The target is an AsnC family transcriptional regulator from Ignicoccus.

Target sequence: MARVYLLIKTESGMEEKVYQALKGLDYVSRVDIVTGPYDVIAIFEADSLSKIEDYILNKVRKSEGIRETTTLIALTA

Starting nanobody, numbered sequentially along the chain: QVQLQESGGGLVQAGGSLRLSCAASGNDFSLIAFGWYRQAPGKEREFVAAIYVDGDTDYADSVKGRFTISRDNAKNTVYLQMNSLKPEDTAVYYCASRSGDYWGQGTQVTVSS

This is the structural model for those sequences.
């Protein structure tokens, strides 16, 4: 089981829209609007890292309202 | 790759109930958010209900209180329990991933007055 934490900065006022878009994606086991230096955090889980990486490239990059992302790969998963 | 197949549709009188099933093949069922959608003749396909990986659910206003979505991860199956059916619920019902990547072929539900 691979796990990836995606930390997201949104455009101003877009936090809820980004949250809802990510909530429906495959492999997303949790998504939250958060405080601090990021606006949304999403947790992706799948049986391989390549599934998650391909999915993020194809789906998340297309989401409206995302300003930047930071990808953290869990080494303990 | 996920393949989806709906079943359980049919003809029912107004006020009646049906349970739709959506059998999924492939891996990752427990990691996918699913939804039910419906399309009546001459109308656009509309959202009915969703169930997310964390167990949250969501419903269209027109079905709240009457329809219940659920999932059984051991059987790789999503359900839609439809109660208090109305003629306006008549449609082809589709099971799909919420991402829109995987769709079933649909099952007809007809509610007679």
């Amino acid at each position: 089981m691979a796990r990836v934490y995606l930390l997201i900065k949104t455009e101003s006022g877009m936090e809820e829209k980004v949250y809802q878009a990510l909530k429906g994606l495959d492999y997303v086991s949790r998504v939250d609007i958060v405080t601090g230096p990021y606006d949304v955090i999403a947790i992706f889980e799948a049986d391989s890292l390549s599934k998650i990486e391909d999915y993020i490239l194809n789906k998340v990059r297309k989401s409206e309202g995302i300003r930047e992302t930071t990808t953290l790969i869990a080494l303990t998963a | 790759q996920v393949q989806l197949q709906e079943s359980g549709g049919g003809l029912v009188q107004a006020g009646g109930s049906l349970r739709l099933s959506c059998a999924a093949s492939g891996n990752d069922f427990s990691l996918i958010a699913f939804g039910w959608y419906r399309q009546a003749p001459g109308k656009e396909r509309e959202f009915v209900a969703a169930i997310y990986v964390d167990g949250d659910t969501d419903y269209a206003d027109s079905v709240k209180g009457r329809f219940t979505i659920s999932r059984d991860n051991a059987k790789n199956t999503v359900y839609l329990q439809m109660n208090s059916l109305k003629p306006e619920d008549t449609a082809v019902y589709y099971c799909a991933s919420r991402s829109g990547d995987y769709w079933g072929q649909g099952t007809q539900v007809t509610v007679s007055s």

All structures and effects on binding here are a model's plausible guesses, not measurements.

## Design 1: Y52L and R98N

Y52L in CDR2 and R98N in CDR3 made a far poorer predicted binder than the start. Y52 had lain against the target's helical K23 and G24, and R98 against G24. The mutant had no reliable pose, perhaps because shorter side chains covered that surface less well.

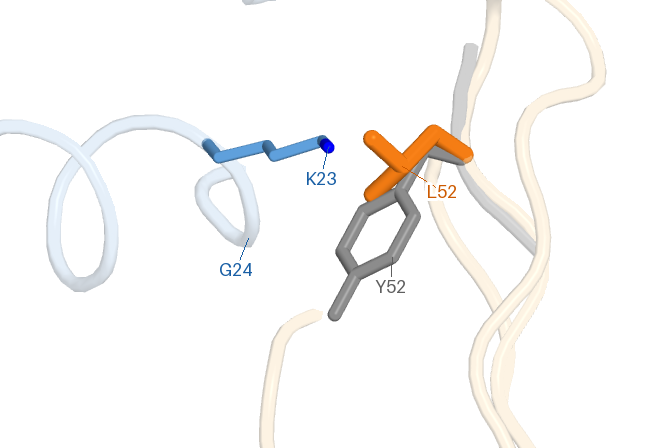
Y52L overlaid on the earlier pose near target K23 and G24, with the old side chain gray, the new one orange and target residues blue. Here and below, any dashes link polar atoms that lie close in one sampled model; the text follows the consensus of the predictions, so the two can differ.

## Design 2: L31G and S99T

With L31G in CDR1 and S99T in CDR3, computed binding went down. Glycine kept the backbone hydrogen bond to target Y27 but had no side chain to rest against it. T99 touched target L25 instead of bonding to G24's backbone, and binder I32 lost contact with target D26.

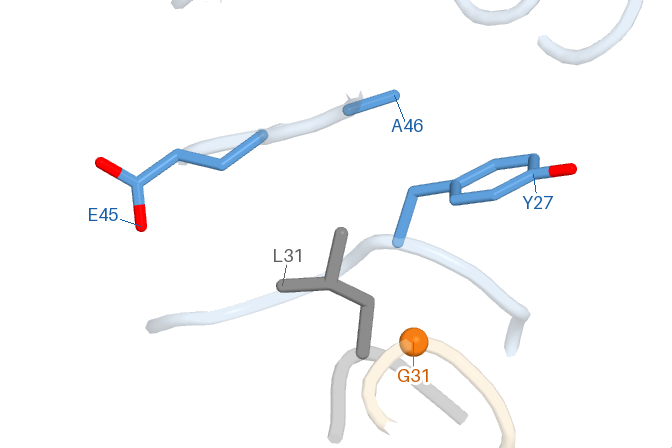
L31G beside target Y27, E45 and A46.

## Design 3: L31I and V53Q

Pairing L31I with V53Q in CDR2 sent computed binding sharply down. L31 had leaned on target Y27, and V53 on target V28 and S29. No dependable pose emerged; isoleucine's branching near the backbone or glutamine's polar length may have fitted badly.

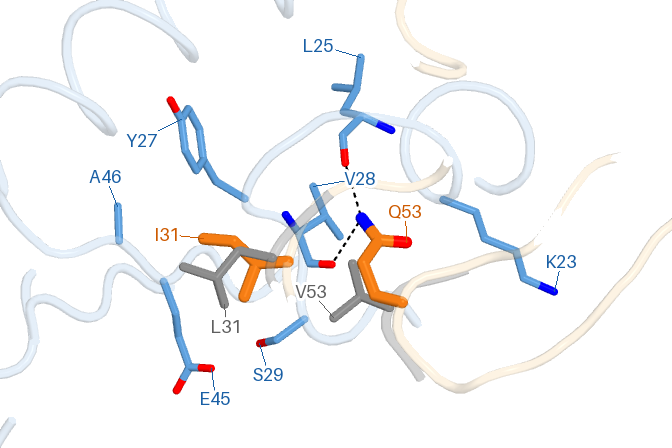
L31I and V53Q near target Y27, V28 and S29.

## Design 4: L31F and A33Y

The CDR1 mutations L31F and A33Y gave a much poorer predicted binder, with no convincing placement. A33 had sat against target G24, so a tyrosine there, alongside another new ring at 31, may have demanded too much room.

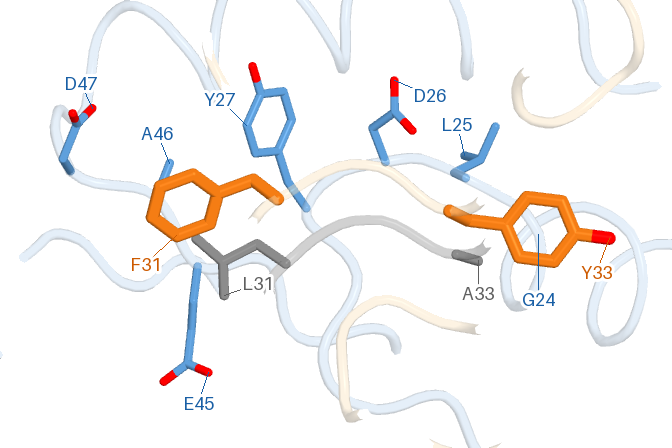
L31F and A33Y near target G24, L25, D26 and Y27.

## Design 5: D28N and Y52P

Computed binding fell steeply with D28N in CDR1 and Y52P, and the pose became uncertain. Asparagine lacked the charge behind D28's salt bridge to target K51, while proline removed the ring covering target K23 and G24. Either could have been responsible.

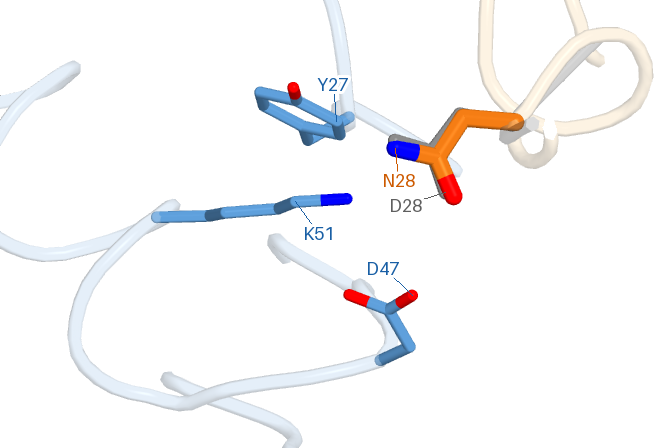
D28N overlaid on the earlier pose near target Y27, D47 and K51.

## Design 6: L31K and D54Q

L31K with D54Q in CDR2 produced a better predicted binder. K31 preserved both the backbone bond and the packing with target Y27, plausibly using its long hydrocarbon stem. D54 had only grazed target S29, whereas the longer Q54 lay against R30 and hydrogen-bonded to V31's backbone in the target strand. That reach may explain the gain, though neither mutation was tested alone. Both were kept in the best design so far.

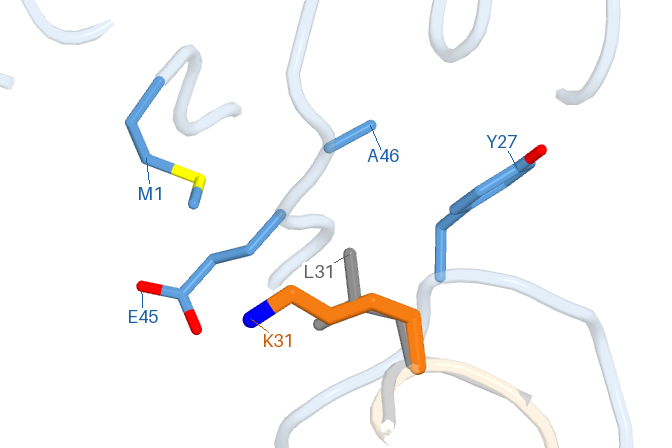
L31K beside target M1, Y27, E45 and A46.

## Design 7: A33P and R98V

Adding A33P and R98V raised computed binding again. P33 extended alanine's contact with target G24 to L25, and V98 still met G24, although binder S99 lost its backbone bond there. Glycine leaves the target's backbone exposed, which may suit compact, nonpolar partners. This pair also joined the best design so far, the basis for the next design.

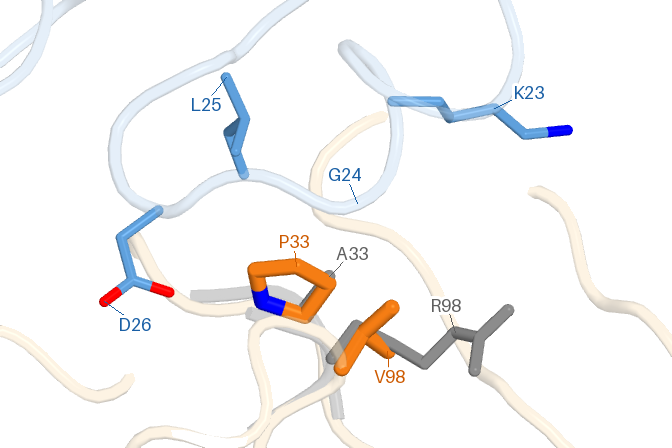
A33P and R98V near target K23, G24, L25 and D26.

## Design 8: Y52E and Y102F

Y52E with Y102F in CDR3 was a far poorer predicted binder than the best design so far, and lacked a reliable pose. Y102 had merely brushed target D26, making Y52E the likelier cause. Glutamate could in principle pair with target K23, but offered no flat face to cover it and G24.

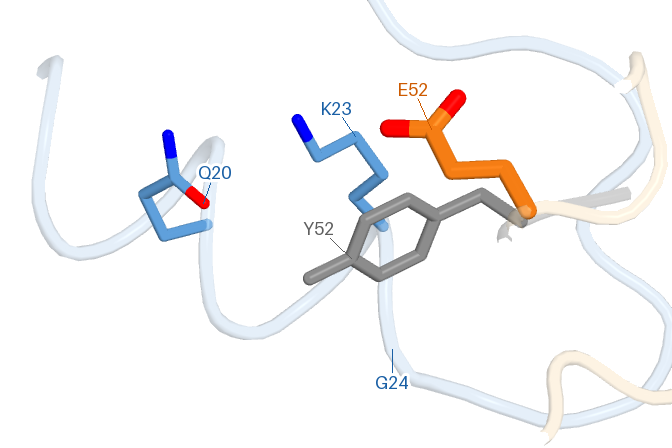
Y52E overlaid on the earlier pose near target Q20, K23 and G24.

## Design 9: D56G and V98Y

Computed binding dropped a long way with D56G in CDR2 and V98Y. Glycine gave up D56's salt bridge to target K23 and made no lasting contact in return. Y98 touched only target G24, as valine had, so its bulk apparently offered no compensation.

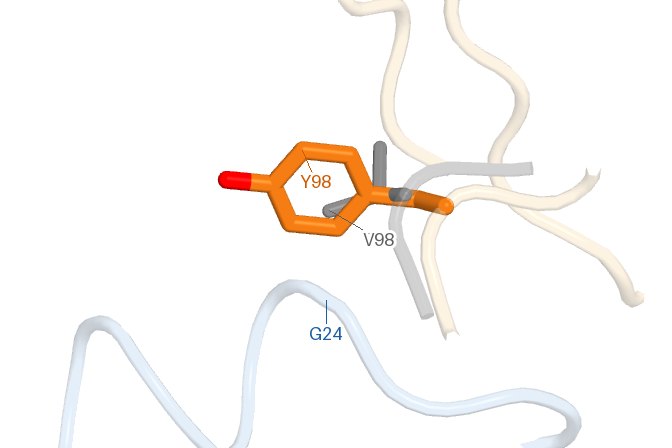
V98Y beside target G24.

## Design 10: I32F and Y102L

I32F in CDR1 and Y102L yielded a poorer predicted binder. F32 kept isoleucine's contact with target D26 and added Y27, while binder S99 gained a hydrogen bond to D26. L102 lost only tyrosine's faint touch on that same target residue. These contacts did not explain the decline.

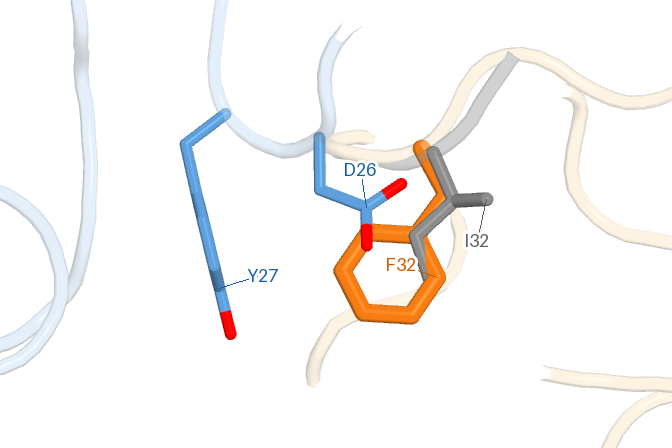
I32F beside target D26 and Y27.

## Design 11: V98N and S99R

Computed binding went down when V98N accompanied S99R. N98 left target G24 for D26 and hydrogen-bonded to Y55, while R99, like serine, only skimmed the target. Binder P33 gained contact with target D26 and binder D58 bridged to target K23, but binder V53 slipped off target S29. The new contacts apparently did not make up for those lost.

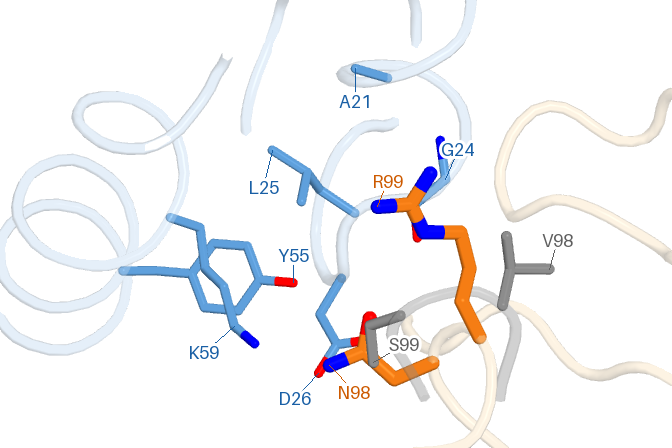
V98N and S99R near target A21, G24, D26, Y55 and K59.

## Design 12: Q54D and V98M

The reversion Q54D, together with V98M, made a poorer predicted binder. Aspartate lost glutamine's hold on target R30 and V31 and again only grazed S29. M98 kept the contact with target G24, and binder S99 even recovered its backbone bond there. This supported a role for Q54 without isolating it.

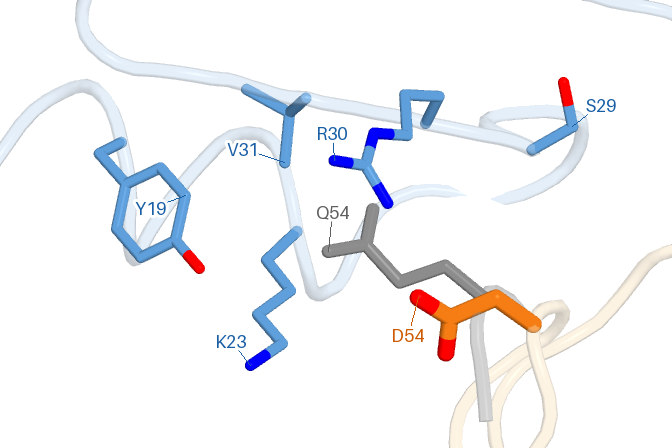
Q54D near target S29, R30 and V31.

## Design 13: I32L and S99P

With I32L and S99P, computed binding plunged and no trustworthy pose remained. I32 had rested on target D26, while S99 had lightly touched target G24, D26, Y55 and K59. Proline may have distorted CDR3, though leucine's different shape could also have mattered.

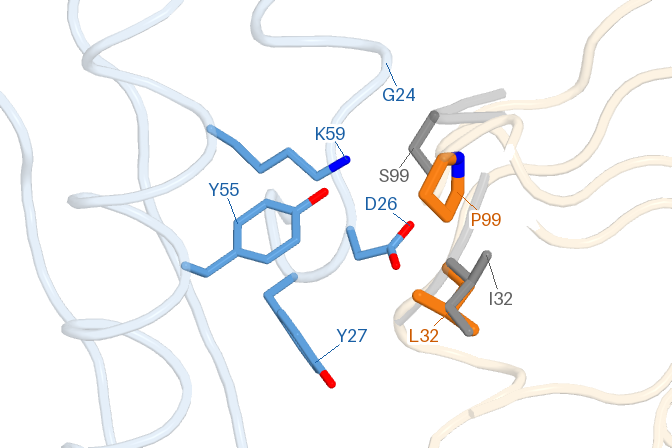
S99P and I32L overlaid on the earlier pose near target G24, D26, Y27, Y55 and K59.

## Design 14: D28N and V98L

D28N combined with V98L was a much poorer predicted binder. N28 still lay against target Y27 but lost the hydrogen bond to it and the salt bridge to target K51. L98 stayed on target G24. Neither removing the like charge near target D47 nor a new salt bridge from binder K31 to target E45 offset the loss, suggesting that D28's charge was valuable.

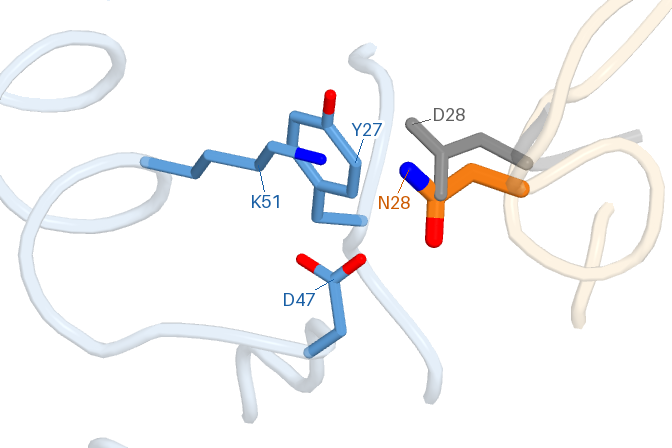
D28N near target Y27, D47 and K51.

## Design 15: P33L and Q54Y

P33L and Q54Y drove computed binding far down, leaving the placement unresolved. Leucine may have crowded the spot where proline met target G24 and L25, and tyrosine may have been unable to reproduce glutamine's bond to the backbone of target V31.

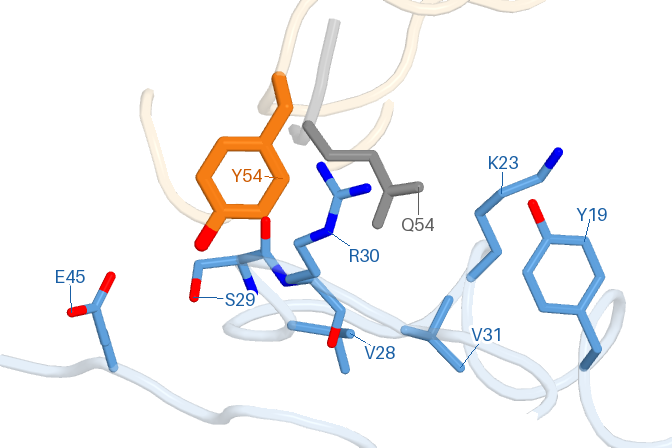
Q54Y overlaid on the earlier pose near target S29, R30 and V31.

## Design 16: V53L and Q54L

V53L with Q54L lowered computed binding. L53 kept contact with target V28 but traded S29 for Y27. L54 touched target K23 and V31, losing the contact with R30 and the hydrogen bond to V31. Nonpolar contact seemed an inadequate substitute at this strand's edge.

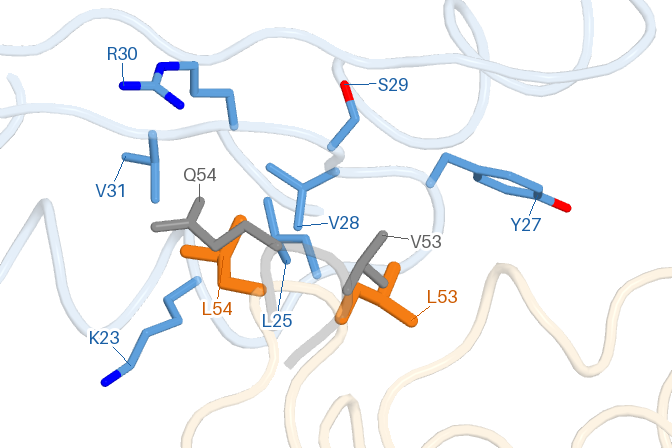
Q54L and V53L near target K23, Y27, V28, S29, R30 and V31.

## What this target wants

The best overall was design 7, carrying L31K, A33P, D54Q and R98V. It was a far better predicted binder than the start and had a confidently modelled interface.

Final sequence: QVQLQESGGGLVQAGGSLRLSCAASGNDFSKIPFGWYRQAPGKEREFVAAIYVQGDTDYADSVKGRFTISRDNAKNTVYLQMNSLKPEDTAVYYCASVSGDYWGQGTQVTVSS

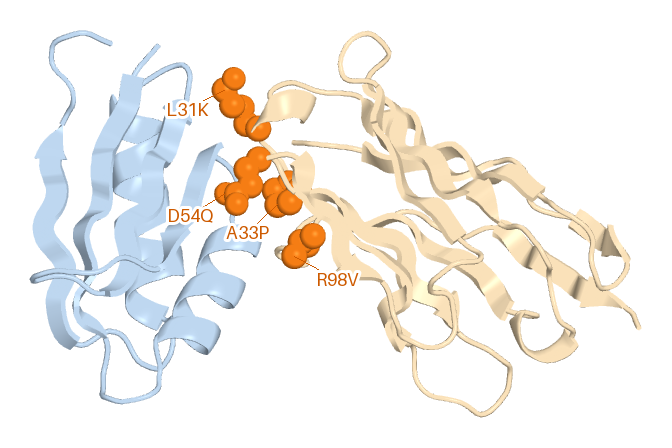
The final complex, with the target pale blue, the binder pale orange and side chains that differ from the start as orange spheres.

Mutations always came in pairs, so preferences at single positions are inferences. The predictions favor close coverage of the target's helix end and following loop, from K23 to Y27. On the binder, that means an aromatic Y52 over target K23 and G24, compact P33 and V98 against G24, and I32 against target D26. At binder position 31, a long, flexible side chain such as lysine suited target Y27, alongside a backbone hydrogen bond.

Along the target's strand, the predictions favor a small nonpolar V53 by S29 and a long polar Q54 that can bond to the backbone of target V31. They also favor acidic partners for the target's lysines: binder D28 for K51, D56 for K23 and, though it was never varied, D101 for K59.

They argue against replacing binder Y52, neutralizing D28 or D56, putting bulk at 33, or exchanging the small S99 for threonine, arginine or proline. Extra contacts alone were a poor guide, since several designs gained some while computed binding went down.